# A nanobody against a Verrucomicrobiae pyrophosphokinase

A site that mixes nonpolar and charged groups poses a double problem: a binder must cover the hydrocarbon without stripping water from charges it cannot pair. The site considered here, on 2-amino-4-hydroxy-6-hydroxymethyldihydropteridine pyrophosphokinase from Verrucomicrobiae, presented tyrosine, proline, valine and leucine side chains alongside several carboxylates and an arginine.

Target sequence: MPKIGLSLGSNLGDRLANLSIAVRRLEPVRSSEHFLVSSVYETDPVGCPPGSPSFYNATIEIETELTPLALLEETQRLEIQMGREEDHEKNAPRPIDIDLLYYGDLVVESPDLALPHPRMYQREFVLRPLREIRPDLVSEELLSSVSNQEEKVAPIEGRINVPDPV

Starting nanobody sequence: QVQLQESGGGVVGPGGSLRLACAFSGRTASVYRIAWFRQTPGEERDFVAAIFLTFGSTSYGDFVEGRFTITRDNAKNTVNLQMNFLKPEDTADYYCAAKTVNGDPDEYDYWGQGTQVTVSS

Predicted starting complex, target first:
């Protein structure tokens, strides 16, 4: 069963609650008890309008029976369900971003999907939470190399609320 | 800064094998992906193979058809390309290239000087 990495981000409303809701709504996608979840990190809003709130970011690792494309479609559906407009009208801030980082050791390079995520290695807000749950994928040296990038990425005290399995 | 050095090129008959090596040095902790490309004079570079160093994930160009294998030497900063069942069409200059965390994710930041592979009929 491949291990799937996901990055979660929110800069709208109750950011911690949004992350927790996203994790709960991903539960039907999971095909096993395997679940890793990082601390939540506060990060500066890069490329956003002036005055935008900071992001809360976290990473998780799950297992699924969905194909990579089916998983992408499901994460996009969840983003829409939580407030993202469908079909090309993405002008408003949305409560959640869900990015696929990796799908086992699979490499996909198509117009619709690229895995491992092509920009994850330039993103401290991805790499720092990921190192917490998968230190074998992100060495301290690799993470230090990215820190030349500028943005503050620091843990918060709150945690993603993960309900017990039924 | 990262430096790349290819080795292992040469002349071989059809159906033969060669093993190319790409040694990388300098700020090696920043390197997350190594790839091999090939080029014939007057043509665009063709993607041959790539490896993500920590995942171990590999990918290959369609023309490889299972004949080449890219691997990392865990004890060294070296990535190898084992080339089997070589065809005259595989004749080219072979380059390794590296992506680093400080570079453009859509481009390879560093390139070696190349090593010539000639498959003579």
């Amino acid at each position: 069963m491949p291990k799937i990495g996901l990055s979660l981000g929110s800069n709208l409303g109750d950011r911690l609650a949004n992350l927790s809701i996203a994790v709960r709504r991903l539960e039907p996608v999971r095909s096993s008890e395997h679940f890793l979840v990082s601390s939540v990190y506060e990060t500066d809003p890069v490329g956003c309008p002036p005055g935008s709130p900071s992001f809360y970011n976290a990473t998780i690792e799950i297992e699924t029976e969905l194909t990579p494309l089916a998983l992408l479609e499901e994460t996009q559906r969840l983003e829409i369900q939580m407030g993202r407009e469908e079909d090309h009208e993405k002008n408003a801030p949305r409560p959640i971003d869900i990015d696929l980082l990796y799908y086992g050791d699979l490499v996909v390079e198509s117009p619709d999907l690229a895995l491992p995520h092509p920009r994850m290695y330039q993103r401290e807000f991805v790499l720092r939470p990921l190192r917490e749950i998968r230190p074998d994928l992100v060495s301290e040296e690799l993470l230090s190399s990215v820190s030349n990038q500028e943005e503050k990425v620091a843990p918060i005290e709150g945690r993603i609320n993960v309900p017990d399995p039924v | 800064q990262v430096q790349l050095q290819e080795s292992g090129g040469g002349v071989v008959g059809p159906g033969g094998s060669l093993r190319l090596a790409c040694a990388f040095s300098g700020r090696t902790a920043s390197v997350y992906r190594i790839a091999w490309f090939r080029q014939t004079p007057g043509e665009e570079r063709d993607f041959v193979a790539a490896i993500f160093l920590t995942f171990g994930s590999t990918s290959y160009g369609d023309f490889v058809e299972g004949r080449f294998t890219i691997t990392r030497d865990n004890a060294k900063n070296t990535v190898n390309l084992q080339m089997n069942f070589l065809k005259p069409e595989d004749t080219a200059d072979y380059y390794c290239a590296a992506k680093t965390v400080n570079g453009d994710p859509d481009e390879y930041d560093y390139w070696g000087q190349g090593t010539q592979v000639t498959v003579s009929s």

All structures and effects on binding described here came from computation, and none was measured experimentally. Residues are numbered sequentially along each chain, not by an antibody scheme.

In the starting model, binder residues Tyr32, Phe52, Phe55 and Val101, drawn from all three complementarity-determining regions (CDRs), gathered around target Tyr121. The binder's Arg33 and Asp106 formed salt bridges with the target's Glu109 and Arg119, respectively. Each trial was compared with the parent sequence, meaning the best design up to that point. All mutations were in the binder.

## Tyr32Phe

Tyr32 in CDR1 lay against target Tyr121, and the mutation removed only its hydroxyl group. Predicted binding was far weaker. The variant could not be placed reliably on the target. The hydroxyl may have supported the loop or its hydration, but the parent's contacts did not explain so large a loss.

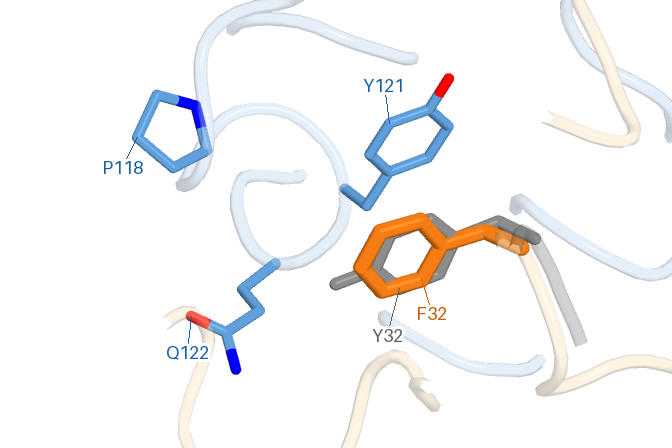
Tyr32Phe near target Pro118, Tyr121 and Gln122, with the old side chain in gray, the new one in orange and target residues in blue. Dashes in these pictures mark polar contacts in a single prediction; the description keeps to bonds found in a majority of the models.

## Ser59Arg

Arginine replaced Ser59 of CDR2, which rested on target Val107. The mutation was predicted to impair binding severely, and no dependable binding geometry emerged. Although target Glu109 offered an opposite charge nearby, the long side chain may have been hard to accommodate.

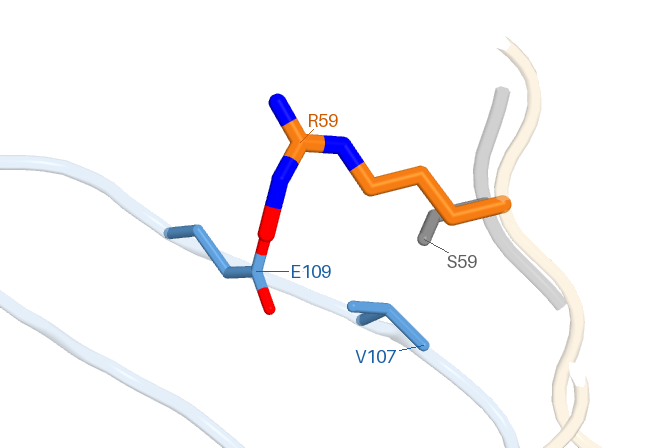
Ser59Arg beside target Val107 and Glu109.

## Ser59Lys

The same serine, still against target Val107, was next changed to lysine. This variant was predicted to bind more weakly than the parent sequence. Lys59 kept the valine contact and added a salt bridge to target Glu109. That ion pair probably failed to repay the cost of desolvating and ordering a flexible side chain, especially as binder Arg33 already paired with the same carboxylate.

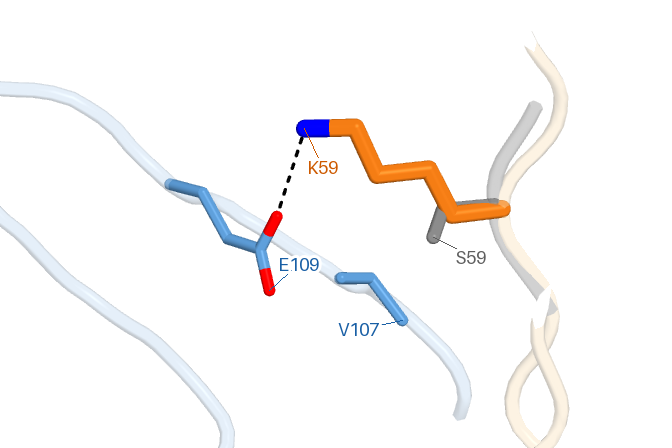
Ser59Lys with target Val107 and Glu109.

## Arg27Ser/Thr54Asn/Ser57Thr

Arg27 in CDR1 only grazed target Ser145 and Asn148. In CDR2, Thr54 touched target Leu137, while Ser57 lay against target Asp105 and hydrogen-bonded to its backbone. With all three replaced, predicted binding was much weaker.

Ser27 had no persistent contact, Asn54 added a hydrogen bond to the backbone of target Leu137, and Thr57 stayed on target Asp105 without its hydrogen bond. The loss could not be assigned to any one mutation.

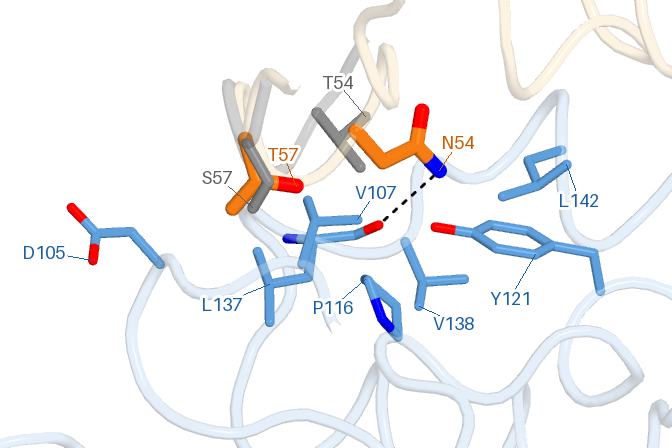
Thr54Asn and Ser57Thr among target residues including Asp105, Tyr121 and Leu137.

## Ser57Arg

Ser57, with its hydrogen bond to the backbone of target Asp105, was changed alone to arginine. This was predicted to impair binding greatly, and the complex had no well-defined arrangement. A position so close to the target's main chain probably lacked room for arginine, however attractive the neighboring aspartate.

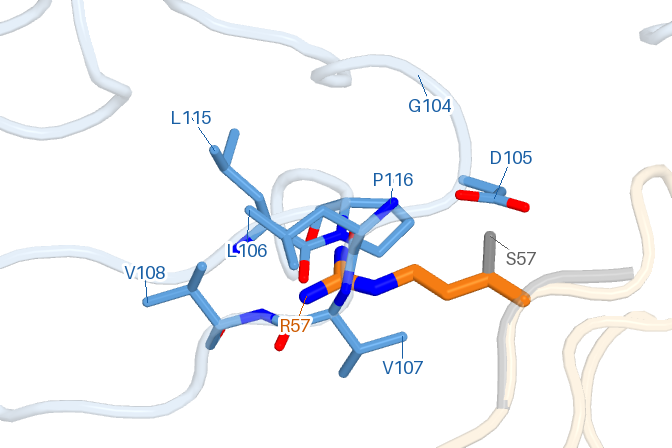
Ser57Arg, superimposed on the parent's pose, near target Asp105, Val107 and Pro116.

## Ser30Asn

Ser30 in CDR1, in only marginal contact with target Leu142 and Ser145, became asparagine. The variant was predicted to bind far more weakly and could not be positioned with confidence. Such slight contacts offered no explanation, although a change in loop conformation was possible.

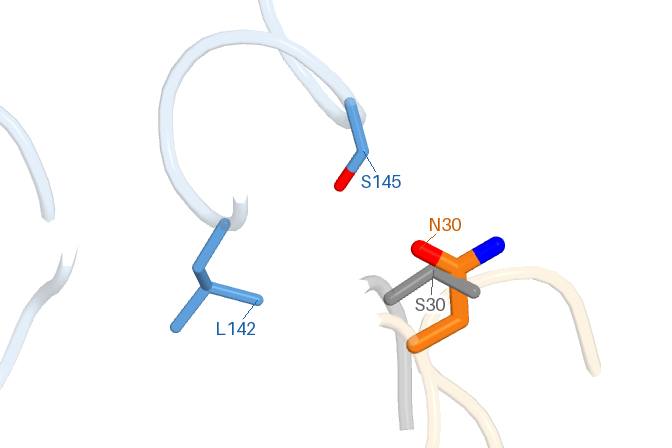
Ser30Asn near target Leu142 and Ser145.

## Ser30Thr/Ser57Pro

Two serines were replaced together: Ser30, at the edge of target Leu142 and Ser145, and Ser57, hydrogen-bonded to target Asp105. The pair was predicted to improve binding, and the variant became the parent sequence.

Thr30 remained peripheral. Pro57 rested on target Asp105 without the hydrogen bond, which was therefore dispensable in this setting, and binder Thr54 gained contact with target Tyr121. Proline restricts the backbone and may have steadied CDR2, but the trial did not separate its effect from that of Thr30.

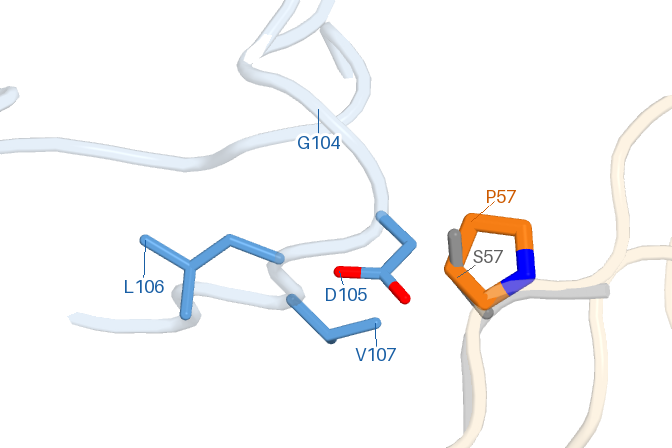
Ser57Pro beside target Gly104, Asp105, Leu106 and Val107.

## Arg33Pro

Proline replaced Arg33, the CDR1 residue that paired with target Glu109. Predicted binding became far weaker, with no reliable model of the complex. The mutation removed both a positive charge and a backbone NH group, so loss of the salt bridge, distortion of the chain or both could have been responsible.

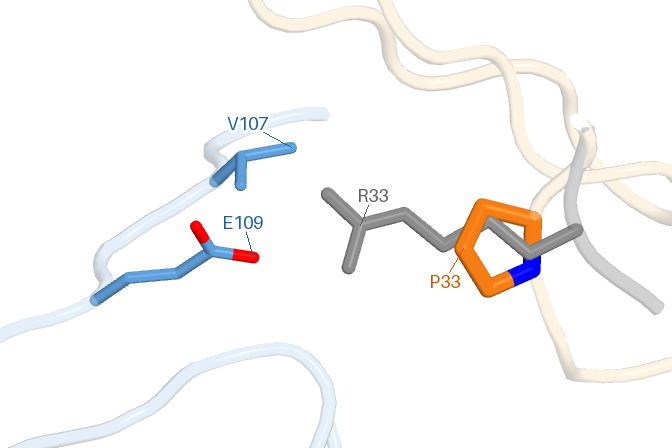
Arg33Pro, overlaid on the parent's pose, with target Val107 and Glu109.

## Phe55Leu

In the parent sequence, Phe55 of CDR2 contacted target Tyr102, Pro116 and Leu137. With leucine there, the nanobody was predicted to bind more tightly, and the mutation was carried forward.

Leu55 kept those partners and also reached target Met120 and Tyr121. Binder Thr54 shifted from target Tyr121 to Leu137, hydrogen-bonding to its backbone, while binder Phe52 lost contact with target Val107. The smaller, branched side chain seemed to fit this hydrophobic patch better than a flat ring, allowing the loop to resettle.

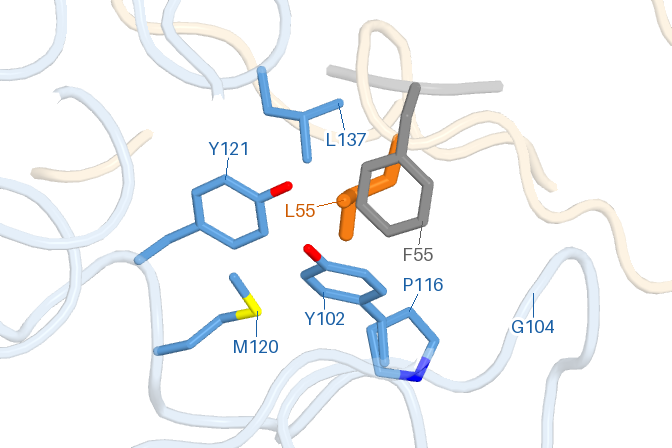
Phe55Leu among target Tyr102, Pro116, Met120, Tyr121 and Leu137.

## Pro105Glu

Pro105 in CDR3, which lay against target Arg119 and Gln122, became glutamate. The change was predicted to impair binding. Glu105 still touched the arginine but formed no salt bridge with it, and the glutamine contact disappeared. The shape and rigidity of proline were apparently worth more than an additional negative charge.

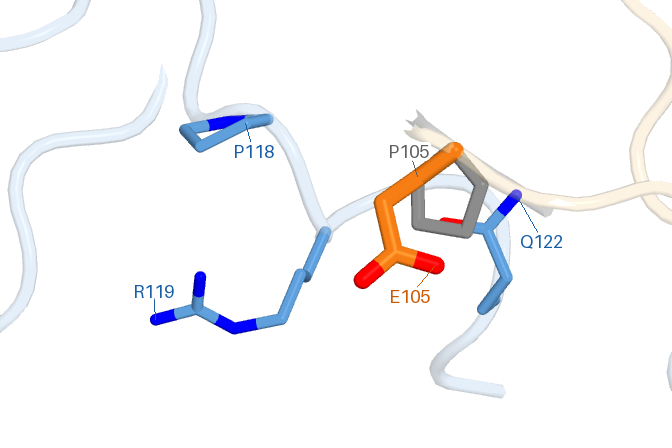
Pro105Glu beside target Pro118, Arg119 and Gln122.

## Leu55Glu

Glutamate replaced Leu55 amid target Tyr102, Pro116, Met120, Tyr121 and Leu137. This variant was predicted to bind much more weakly, and its placement on the target was uncertain. The likely cause was the cost of burying a carboxylate in a largely nonpolar patch that had accepted both leucine and phenylalanine.

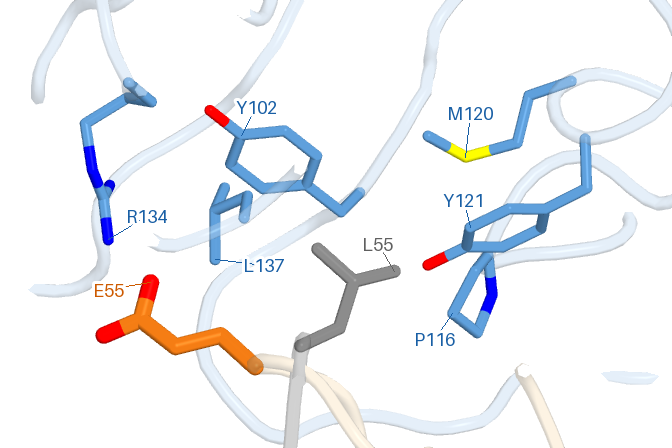
Leu55Glu, superimposed on the parent's pose, with target Tyr102, Pro116, Met120, Tyr121, Arg134 and Leu137.

## Phe52Asn/Pro57Ala/Asn102Gly

Phe52 covered target Pro116 and Tyr121, Pro57 touched target Asp105 and Pro116, and Asn102 in CDR3 hydrogen-bonded to the backbone of target Ser145. Together, the three mutations were predicted to impair binding severely.

Asn52 exchanged the aromatic packing for a hydrogen bond to target Tyr121, Ala57 kept the proline's partners, and Gly102 lost the bond to target Ser145. Elsewhere in the binder, Arg33 lost its salt bridge, and Thr54 left target Leu137 to hydrogen-bond with Tyr121. Reduced nonpolar burial and lost polar pairs plausibly both contributed, though no mutation was tested alone.

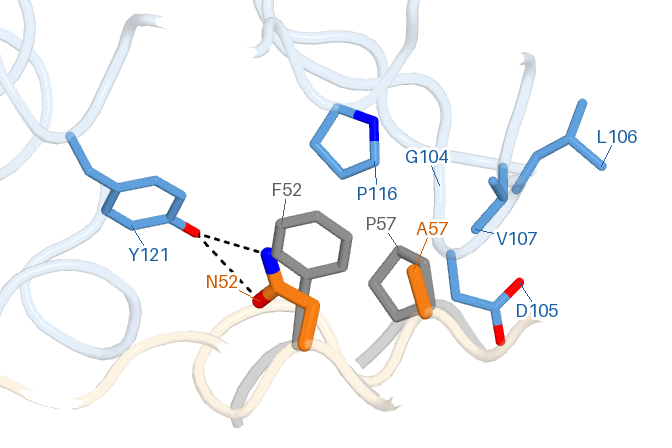
Phe52Asn and Pro57Ala near target Asp105, Val107, Pro116 and Tyr121.

## Leu55Phe/Asp106Arg

Leu55, in the patch around target Tyr102 and Leu137, reverted to phenylalanine, while arginine replaced Asp106, the CDR3 partner of target Arg119. Predicted binding was far weaker.

Phe55 did not reach target Met120 or Tyr121, and Arg106 found no lasting partner. The earlier single mutation had already favored leucine at position 55. The larger difference here suggested an added penalty for breaking the salt bridge and bringing two positive charges near each other.

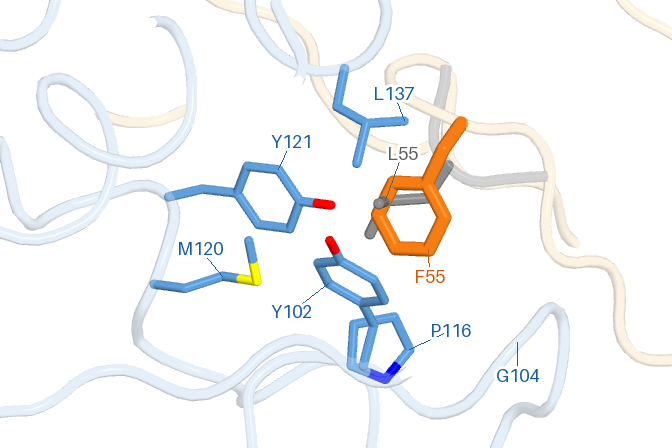
Leu55Phe with target Tyr102, Pro116, Met120, Tyr121 and Leu137.

## Tyr32His/Phe52Leu

Both Tyr32 and Phe52 leaned on target Tyr121, and Phe52 also met target Pro116. The double mutant was predicted to bind far more weakly, and no trustworthy pose was obtained. Shrinking both side chains may have left the target tyrosine poorly covered, but their separate roles remained unresolved.

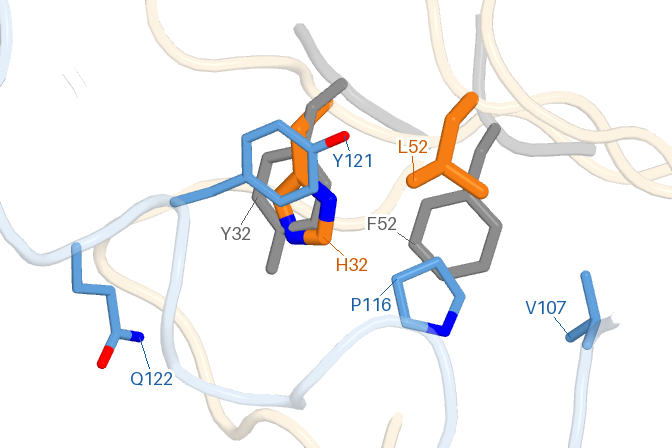
Tyr32His and Phe52Leu near target Val107, Pro116, Tyr121 and Gln122.

## Thr54Gln/Pro57Ser/Thr58Ala

In CDR2, Thr54 touched target Leu137 and hydrogen-bonded to its backbone, Pro57 lay on target Asp105 and Pro116, and Thr58 only brushed target Asp105 and Val107. Predicted binding was stronger after these three mutations, and all were kept.

Gln54 gave up the hydrogen bond but spanned target Leu137 and Leu142. Ser57 retained the proline's contacts, Ala58 stayed peripheral, and binder Leu55 lost contact with target Met120 and Tyr121. The longer glutamine may have helped by covering both leucines, although its contribution was not isolated. Proline at position 57 was evidently not required in this combination.

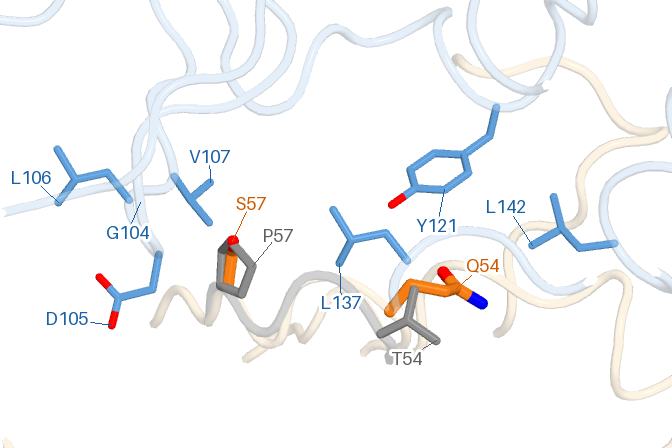
Thr54Gln and Pro57Ser among target Asp105, Val107, Tyr121, Leu137 and Leu142.

## The resulting design and the demands of the site

The best design overall was Ser30Thr/Thr54Gln/Phe55Leu/Thr58Ala, with position 57 back at its original serine. It was predicted to bind far more tightly than the starting nanobody, and its interface was modelled with confidence.

Final sequence: QVQLQESGGGVVGPGGSLRLACAFSGRTATVYRIAWFRQTPGEERDFVAAIFLQLGSASYGDFVEGRFTITRDNAKNTVNLQMNFLKPEDTADYYCAAKTVNGDPDEYDYWGQGTQVTVSS

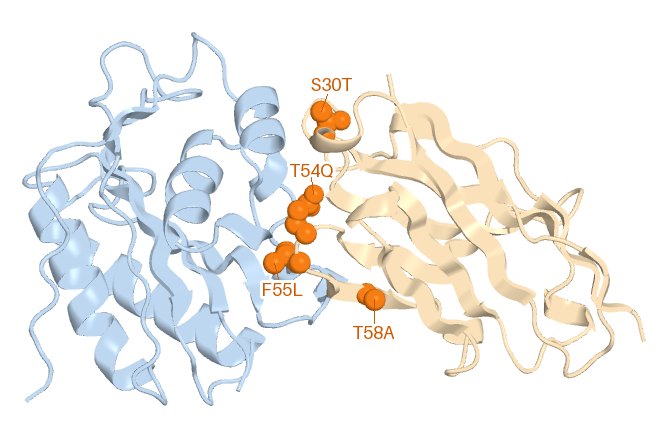
The whole final complex, with the target in pale blue, the binder in pale orange and side chains that differ from the start as orange spheres.

The predictions favored a nonpolar center, with aromatic binder residues Tyr32 and Phe52 against target Tyr121. At binder position 55, facing target Tyr102, Pro116 and Leu137, leucine was preferred to phenylalanine, and glutamate was strongly disfavored. Binder Gln54 extended the coverage to target Leu142, while Val101, which was never varied, lay across target Tyr121, Leu142, Ser145 and Val146.

Around this center, the favored designs kept binder Arg33 paired with target Glu109, Asn102 bonded to the backbone of target Ser145, and Pro105 against target Arg119 and Gln122. Aspartate remained the better-supported choice at binder position 106, although its salt bridge was not among the final model's steady contacts. Compact side chains suited binder positions 57 (serine or proline), 59 (serine) and 30 (serine or threonine, but not asparagine).

The predictions argued against arginine at binder position 57, long basic side chains at 59, glutamate at 55 or 105, proline at 33, and trimming the aromatic residues at 32 and 52. An added hydrogen bond or salt bridge did not by itself ensure stronger predicted binding, which appeared to depend more on side chains that fitted the surface.